# Design review: a minibinder for an Alteromonadales DUF7674 protein

The target was a DUF7674 domain-containing protein from Alteromonadales.

Target sequence: MSIYDEDETTFKMEAFSKATTQAFALGNVEQALCYLNYMAEKPINAKAKVIEHIDVYYVETLFWGASPHTIALGWPFVPESLQTLYINFHGKAP

Starting binder sequence: MSERERRRIRETFERYKEMLRKNRGEYAEVLIRIFRREAKGATSVLDFKLRFRKLLKLLQKNPEKVIREYGQ

All structures and binding outcomes here were computed, and none was measured.

## The binder's helices around target Phe89 and Val56

In step 1, under binder substitutions N23E and R53N, predicted affinity fell sharply. The variant could not be placed reliably on the target. Binder Asn23 had hydrogen-bonded to the backbone of target His90, while binder Arg53 had formed salt bridges with target Asp55 and Glu60 and rested against Val56 and Phe89. Losing those bridges was a plausible cause, though neither substitution was tested alone. The starting design remained the baseline.

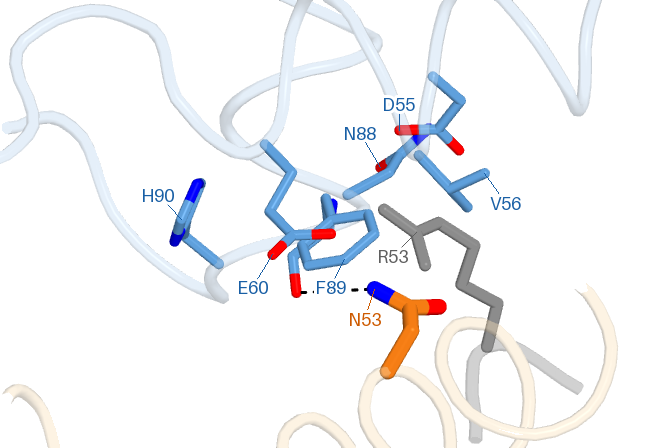
R53N near target Asp55, Val56, Glu60 and Phe89, with the old side chain gray, the new one orange and target residues blue. Here and below, any dashes link polar atoms that lie close in one sampled model; the text counts only contacts that most of the models share.

In step 2, the binder bearing E18M and R24K was predicted to perform like the baseline. Binder Met18 reached target Trp64, where glutamate had made no lasting contact, but binder Lys24 lost arginine's hydrogen bonds to the backbone of target Asn88 and Phe89. The changes may have cancelled, or both may have mattered little. Neither was kept.

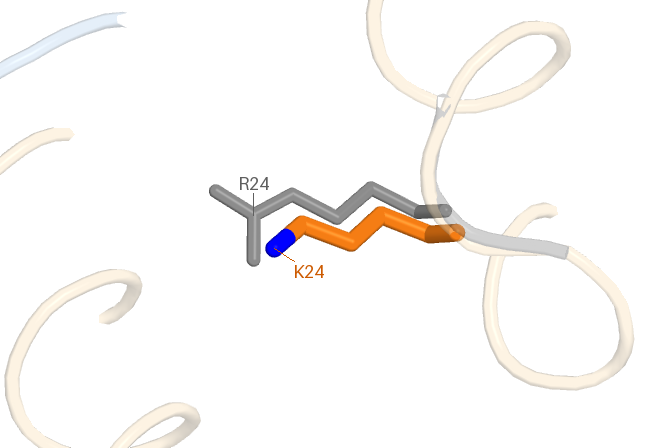
R24K, with the old binder overlaid on the new pose and no target residue near enough to draw.

The computed verdict on step 3, R36E with Q60R, was improved binding. Binder position 36, on helix 2, had no persistent target partner before or after. Binder Gln60 had only grazed target Asn88, whereas the longer arginine hydrogen-bonded to the backbone of Asn88 and Phe89. Arginine suits exposed carbonyls, making it the likelier contributor, although its effect was not isolated. Both substitutions entered the baseline.

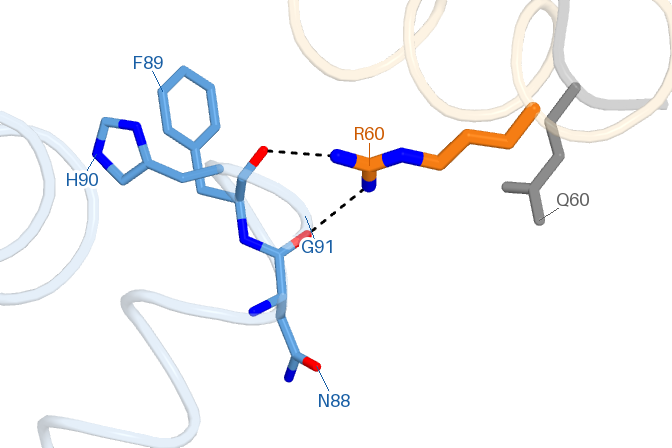
Q60R beside target Asn88, Phe89, His90 and Gly91, with the old binder overlaid on the new pose.

Incorporating L46R in step 4 reduced predicted affinity. Binder Leu46, on helix 3, had lightly touched a patch including target Glu52, Val56 and Tyr57. Arginine formed a salt bridge with target Glu52, but binder Arg8 lost its contacts with target Thr10, Phe11 and Glu14. The new charge pair apparently did not repay the losses along helix 1, and leucine stayed.

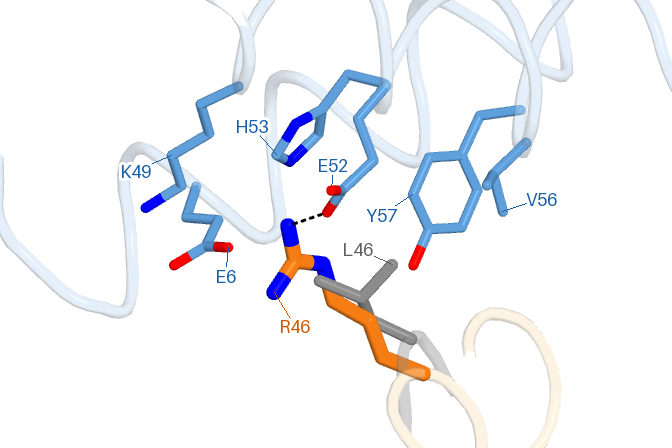
L46R among target Glu6, Lys49, Glu52, His53, Val56 and Tyr57.

Relative to the baseline, M19F with R60H in step 5 strongly disfavored complex formation in the model. Binder Met19 had lain against target Trp64, Phe89 and His90, and the more rigid phenylalanine retained only His90. Binder His60 lost arginine's hydrogen bonds to the backbone of target Asn88 and Phe89. Either loss around Phe89 could have been responsible, and the pair was dropped.

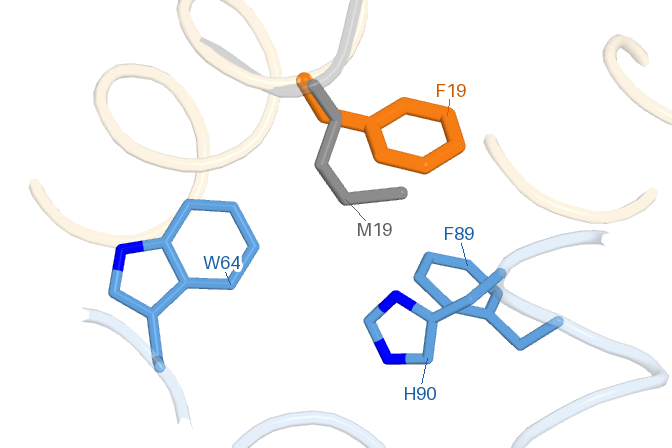
M19F beside target Trp64, Phe89 and His90.

## The binder's loop and the target's acidic residues

In step 6, under A42V, predicted affinity went up. Neither alanine nor valine at this binder loop position made sustained contact with the target, so direct contacts did not explain the gain. Elsewhere, the backbone of binder Leu46 gained a hydrogen bond to target Tyr57, and binder Glu5 settled against target Asp7. The branched valine may have adjusted the loop leading into helix 3. A42V joined the baseline.

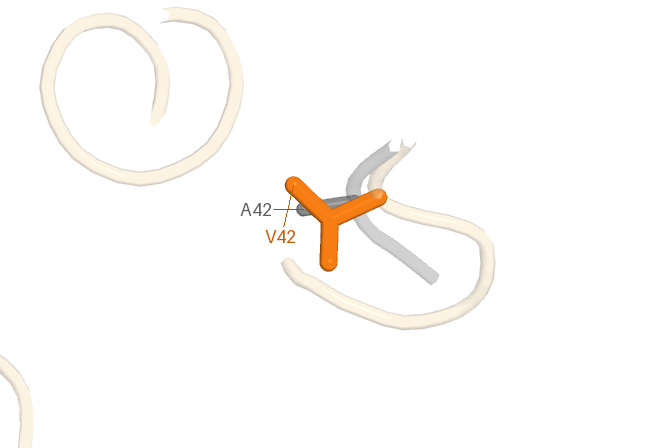
A42V, with no target residue close enough to be shown.

In step 7, the binder bearing M19S and K49Q fell far short of the baseline in predicted binding. No dependable bound arrangement emerged. Binder Lys49 had bridged target Glu14 and Glu60, hydrogen-bonded to the backbone of Val56 and lain along Val56 and Tyr57. Binder Met19 had covered target Trp64 and Phe89. Glutamine removed a charge and serine removed hydrophobic surface, and either could have mattered. Both were discarded.

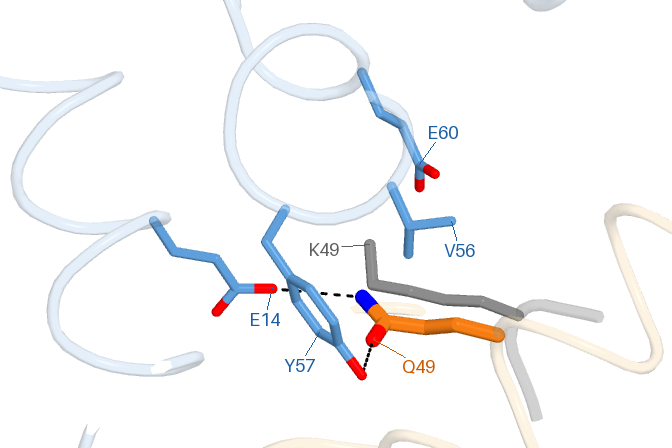
K49Q with target Glu14, Val56, Tyr57 and Glu60.

The computed verdict on step 8, K49H alone, was much worse binding. Binder His49 still rested against target Val56 and Tyr57, but a hydrogen bond to Glu60 replaced the salt bridges to Glu14 and Glu60. Histidine is shorter than lysine and mostly neutral, which suggested that this site needed a positive charge with enough reach for both carboxylates. Lysine was retained.

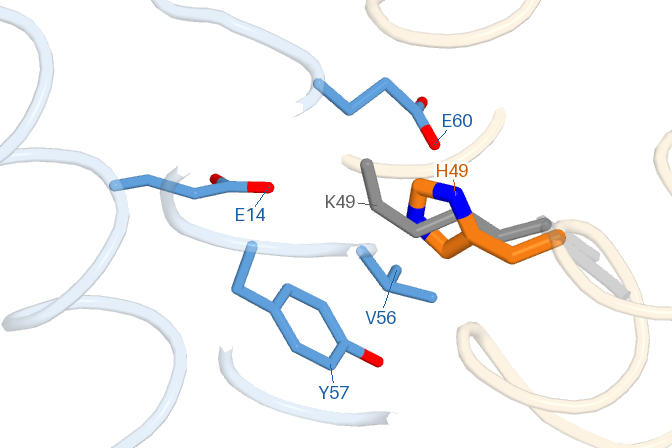
K49H with target Glu14, Val56, Tyr57 and Glu60.

Incorporating E5D in step 9 left predicted affinity essentially unchanged. Binder Glu5, early in helix 1, had leaned against target Asp7 despite their like charges. The shorter aspartate lost that contact but kept a negative charge nearby. Side-chain length seemed unimportant here, and the value of removing the charge went untested. The baseline kept glutamate.

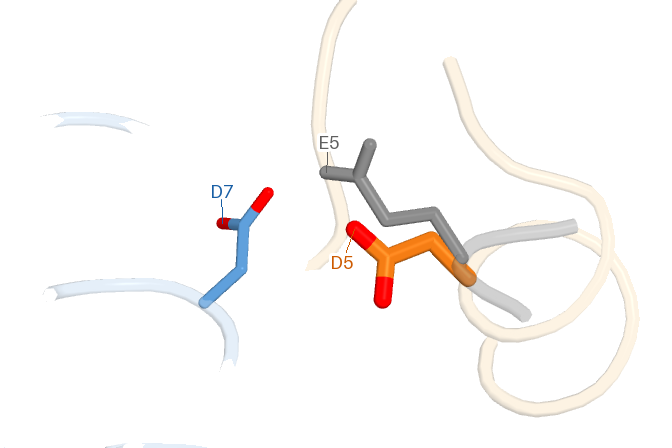
E5D next to target Asp7.

## The surface around target Glu60

Relative to the baseline, R53W in step 10 was predicted to disfavor complex formation heavily. Binder Trp53 hydrogen-bonded to target Glu52 and spread across Val56, Leu85, Asn88 and Phe89, but arginine's salt bridges to Asp55 and Glu60 were gone. The binder also shifted, and its Arg4 lost hold of target Asp7, Glu8 and Phe11. Broader contact apparently could not replace charge pairing, so arginine stayed.

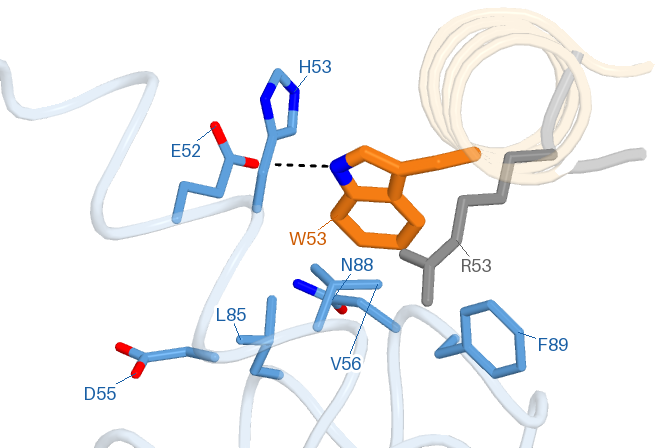
R53W among target Glu52, Asp55, Val56, Leu85, Asn88 and Phe89.

In step 11, under Y16F and L56M, modelled affinity dropped steeply. Binder Phe16 kept the ring's contacts with target Glu60 and Phe89 but lacked the hydroxyl that had hydrogen-bonded to Glu60. Binder Met56 only brushed target Phe89, against which leucine had sat snugly. Both substitutions were conservative, yet each gave up a specific interaction. Their shares of the loss could not be separated, and neither was kept.

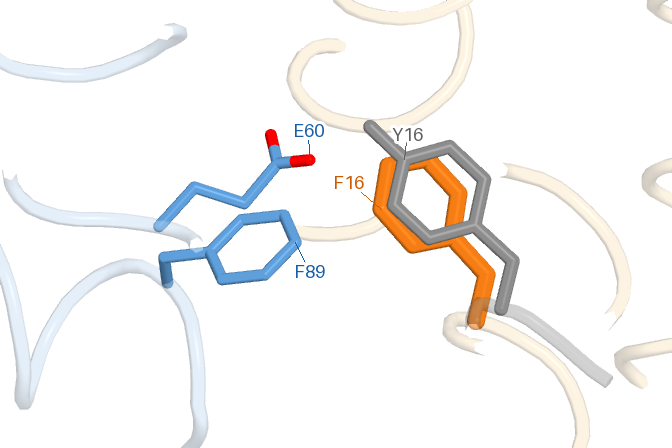
Y16F beside target Glu60 and Phe89.

In step 12, the binder bearing R7I and K49F was predicted to underperform the baseline by a wide margin. Its position on the target was too uncertain to assign contacts. Binder Arg7 had only skimmed target Phe11, whereas binder Lys49 had paired with target Glu14 and Glu60, as phenylalanine cannot. Step 8 made the lysine the stronger suspect, without clearing R7I. The pair was set aside.

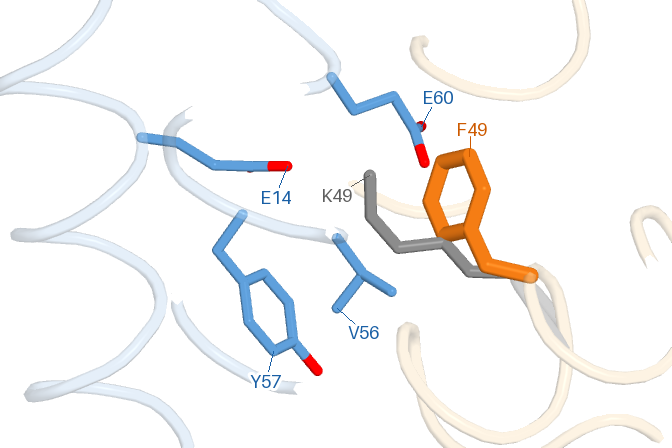
K49F near target Glu14, Val56, Tyr57 and Glu60, with the variant overlaid on the earlier design's pose.

For step 13, T12S with R53I, the computed verdict was greatly weakened binding. Binder Ser12 lost threonine's faint contact with target Glu60. Binder Ile53 preserved the hydrophobic contacts with target Val56 and Phe89 but not the salt bridges to Asp55 and Glu60. This again pointed to a need for arginine's charge, although T12S may have contributed. The baseline was unchanged.

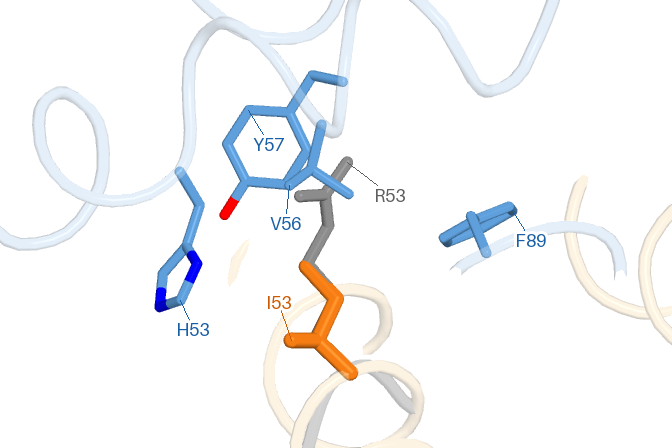
R53I near target His53, Val56, Tyr57 and Phe89, with the old binder overlaid on the new pose.

Incorporating Y16Q and R53F in step 14 reduced predicted affinity severely. The model found no convincing complex. Binder Tyr16 and Arg53 had converged on target Glu60 and Phe89 from different helices. Glutamine lacked the ring of the first and phenylalanine the charge of the second, so the pair probably undermined the same patch from both sides. Neither was carried forward.

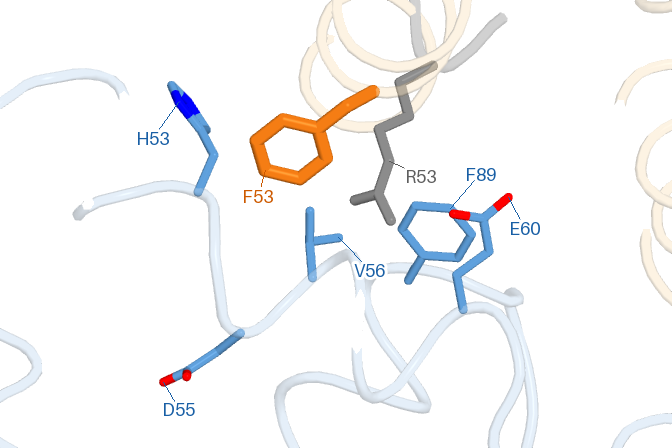
R53F among target His53, Asp55, Val56, Glu60 and Phe89.

## The flanks at target Glu14 and Tyr57

Relative to the baseline, T12K in step 15 strongly disfavored the modelled complex. Binder Thr12 had made glancing contact with target Glu60, and lysine merely grazed target Glu14 without forming a salt bridge. Binder Arg4 also lost contacts with target Glu8 and Phe11. The local contacts explained little, though a long cation may have fitted poorly near acids already paired with other binder residues. Threonine stayed.

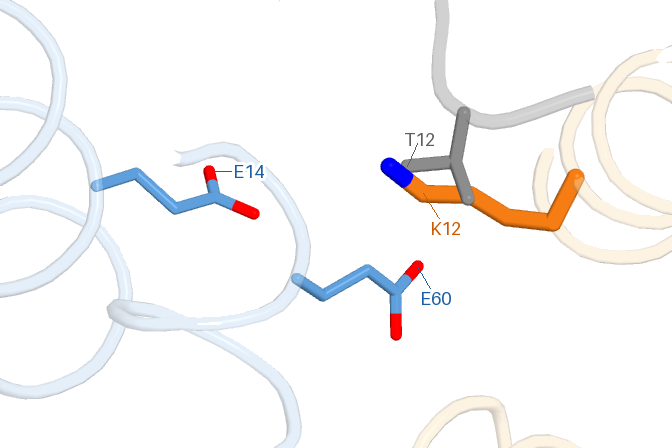
T12K with target Glu14 and Glu60.

In step 16, under V45Y and K49H, expected affinity went far down. No trustworthy placement was obtained. Binder Val45 had been in only marginal contact with target Tyr57, while binder Lys49 had supplied the bridges to target Glu14 and Glu60. K49H had been very costly alone, so the result showed only that the added tyrosine did not rescue it. Both were dropped.

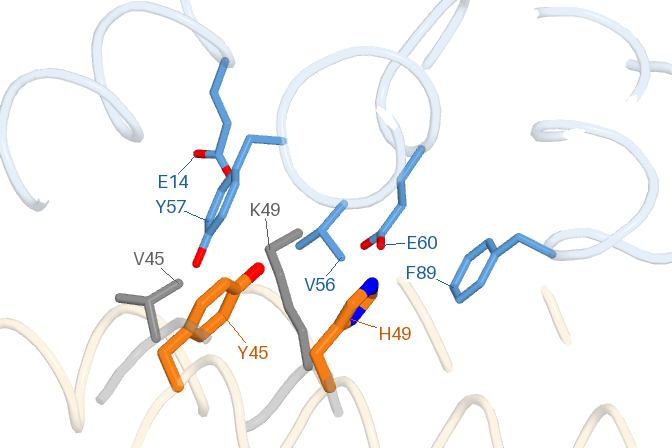
K49H and V45Y near target Glu14, Val56, Tyr57, Glu60 and Phe89.

In step 17, the binder bearing L46A was predicted to bind far less well than the baseline. Binder Leu46 had rested against target Tyr57 and hydrogen-bonded to it through its own backbone, whereas alanine scarcely reached it. The binder moved, and its Arg4 lost contacts with target Glu8 and Phe11. Together with L46R, this suggested that leucine's hydrophobic bulk helped seat the binder. Leucine was retained.

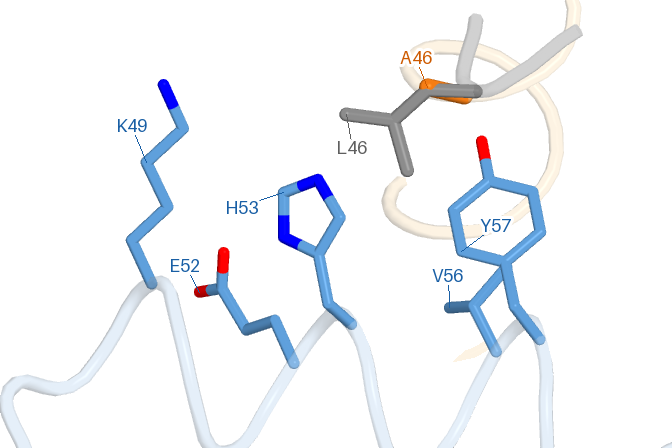
L46A among target Lys49, Glu52, His53, Val56 and Tyr57.

## The whole interface

The best design was the baseline set in step 6, carrying R36E, A42V and Q60R. It was predicted to bind far better than the starting design, and its interface was modelled with confidence.

Final binder sequence: MSERERRRIRETFERYKEMLRKNRGEYAEVLIRIFEREAKGVTSVLDFKLRFRKLLKLLRKNPEKVIREYGQ

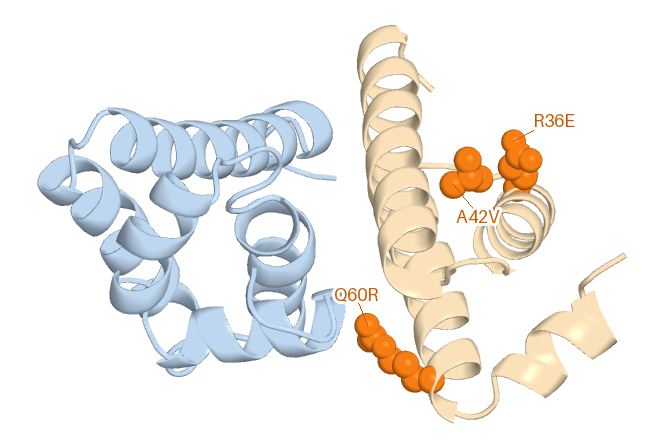
The final complex, with the target pale blue, the binder pale orange and the side chains changed by R36E, A42V and Q60R as orange spheres.

Above all, the predictions favored long, positively charged side chains at the target's acidic center: binder Lys49 for target Glu14 and Glu60, and binder Arg53 for target Asp55 and Glu60. Every variant that replaced either fared far worse, even when hydrophobic contacts survived.

Around those charges, the favored design set binder Tyr16, Met19, Phe52 and Leu56 against target Phe89, with the tyrosine hydroxyl bonded to target Glu60 and the methionine also reaching target Trp64. The evidence here was less direct, since binder positions 16, 19 and 56 changed only in paired substitutions and position 52 never changed.

At the edges, the predictions favored a hydrophobic leucine at binder position 46 against target Tyr57, valine at loop position 42, and, tested together with R36E, an arginine at position 60 donating hydrogen bonds to the backbone of target Asn88 and Phe89. Binder Arg4, Arg8 and Arg15 met the acidic stretch of target Asp7, Glu8 and Glu14, and several poorer variants lost contacts there.

The predictions argued against neutral or aromatic replacements at binder positions 49 and 53, against shrinking or charging position 46, and against lysine at position 12. Although the site was acidic, extra positive charge was not enough in itself, and new contacts did not make up for losing the central salt bridges.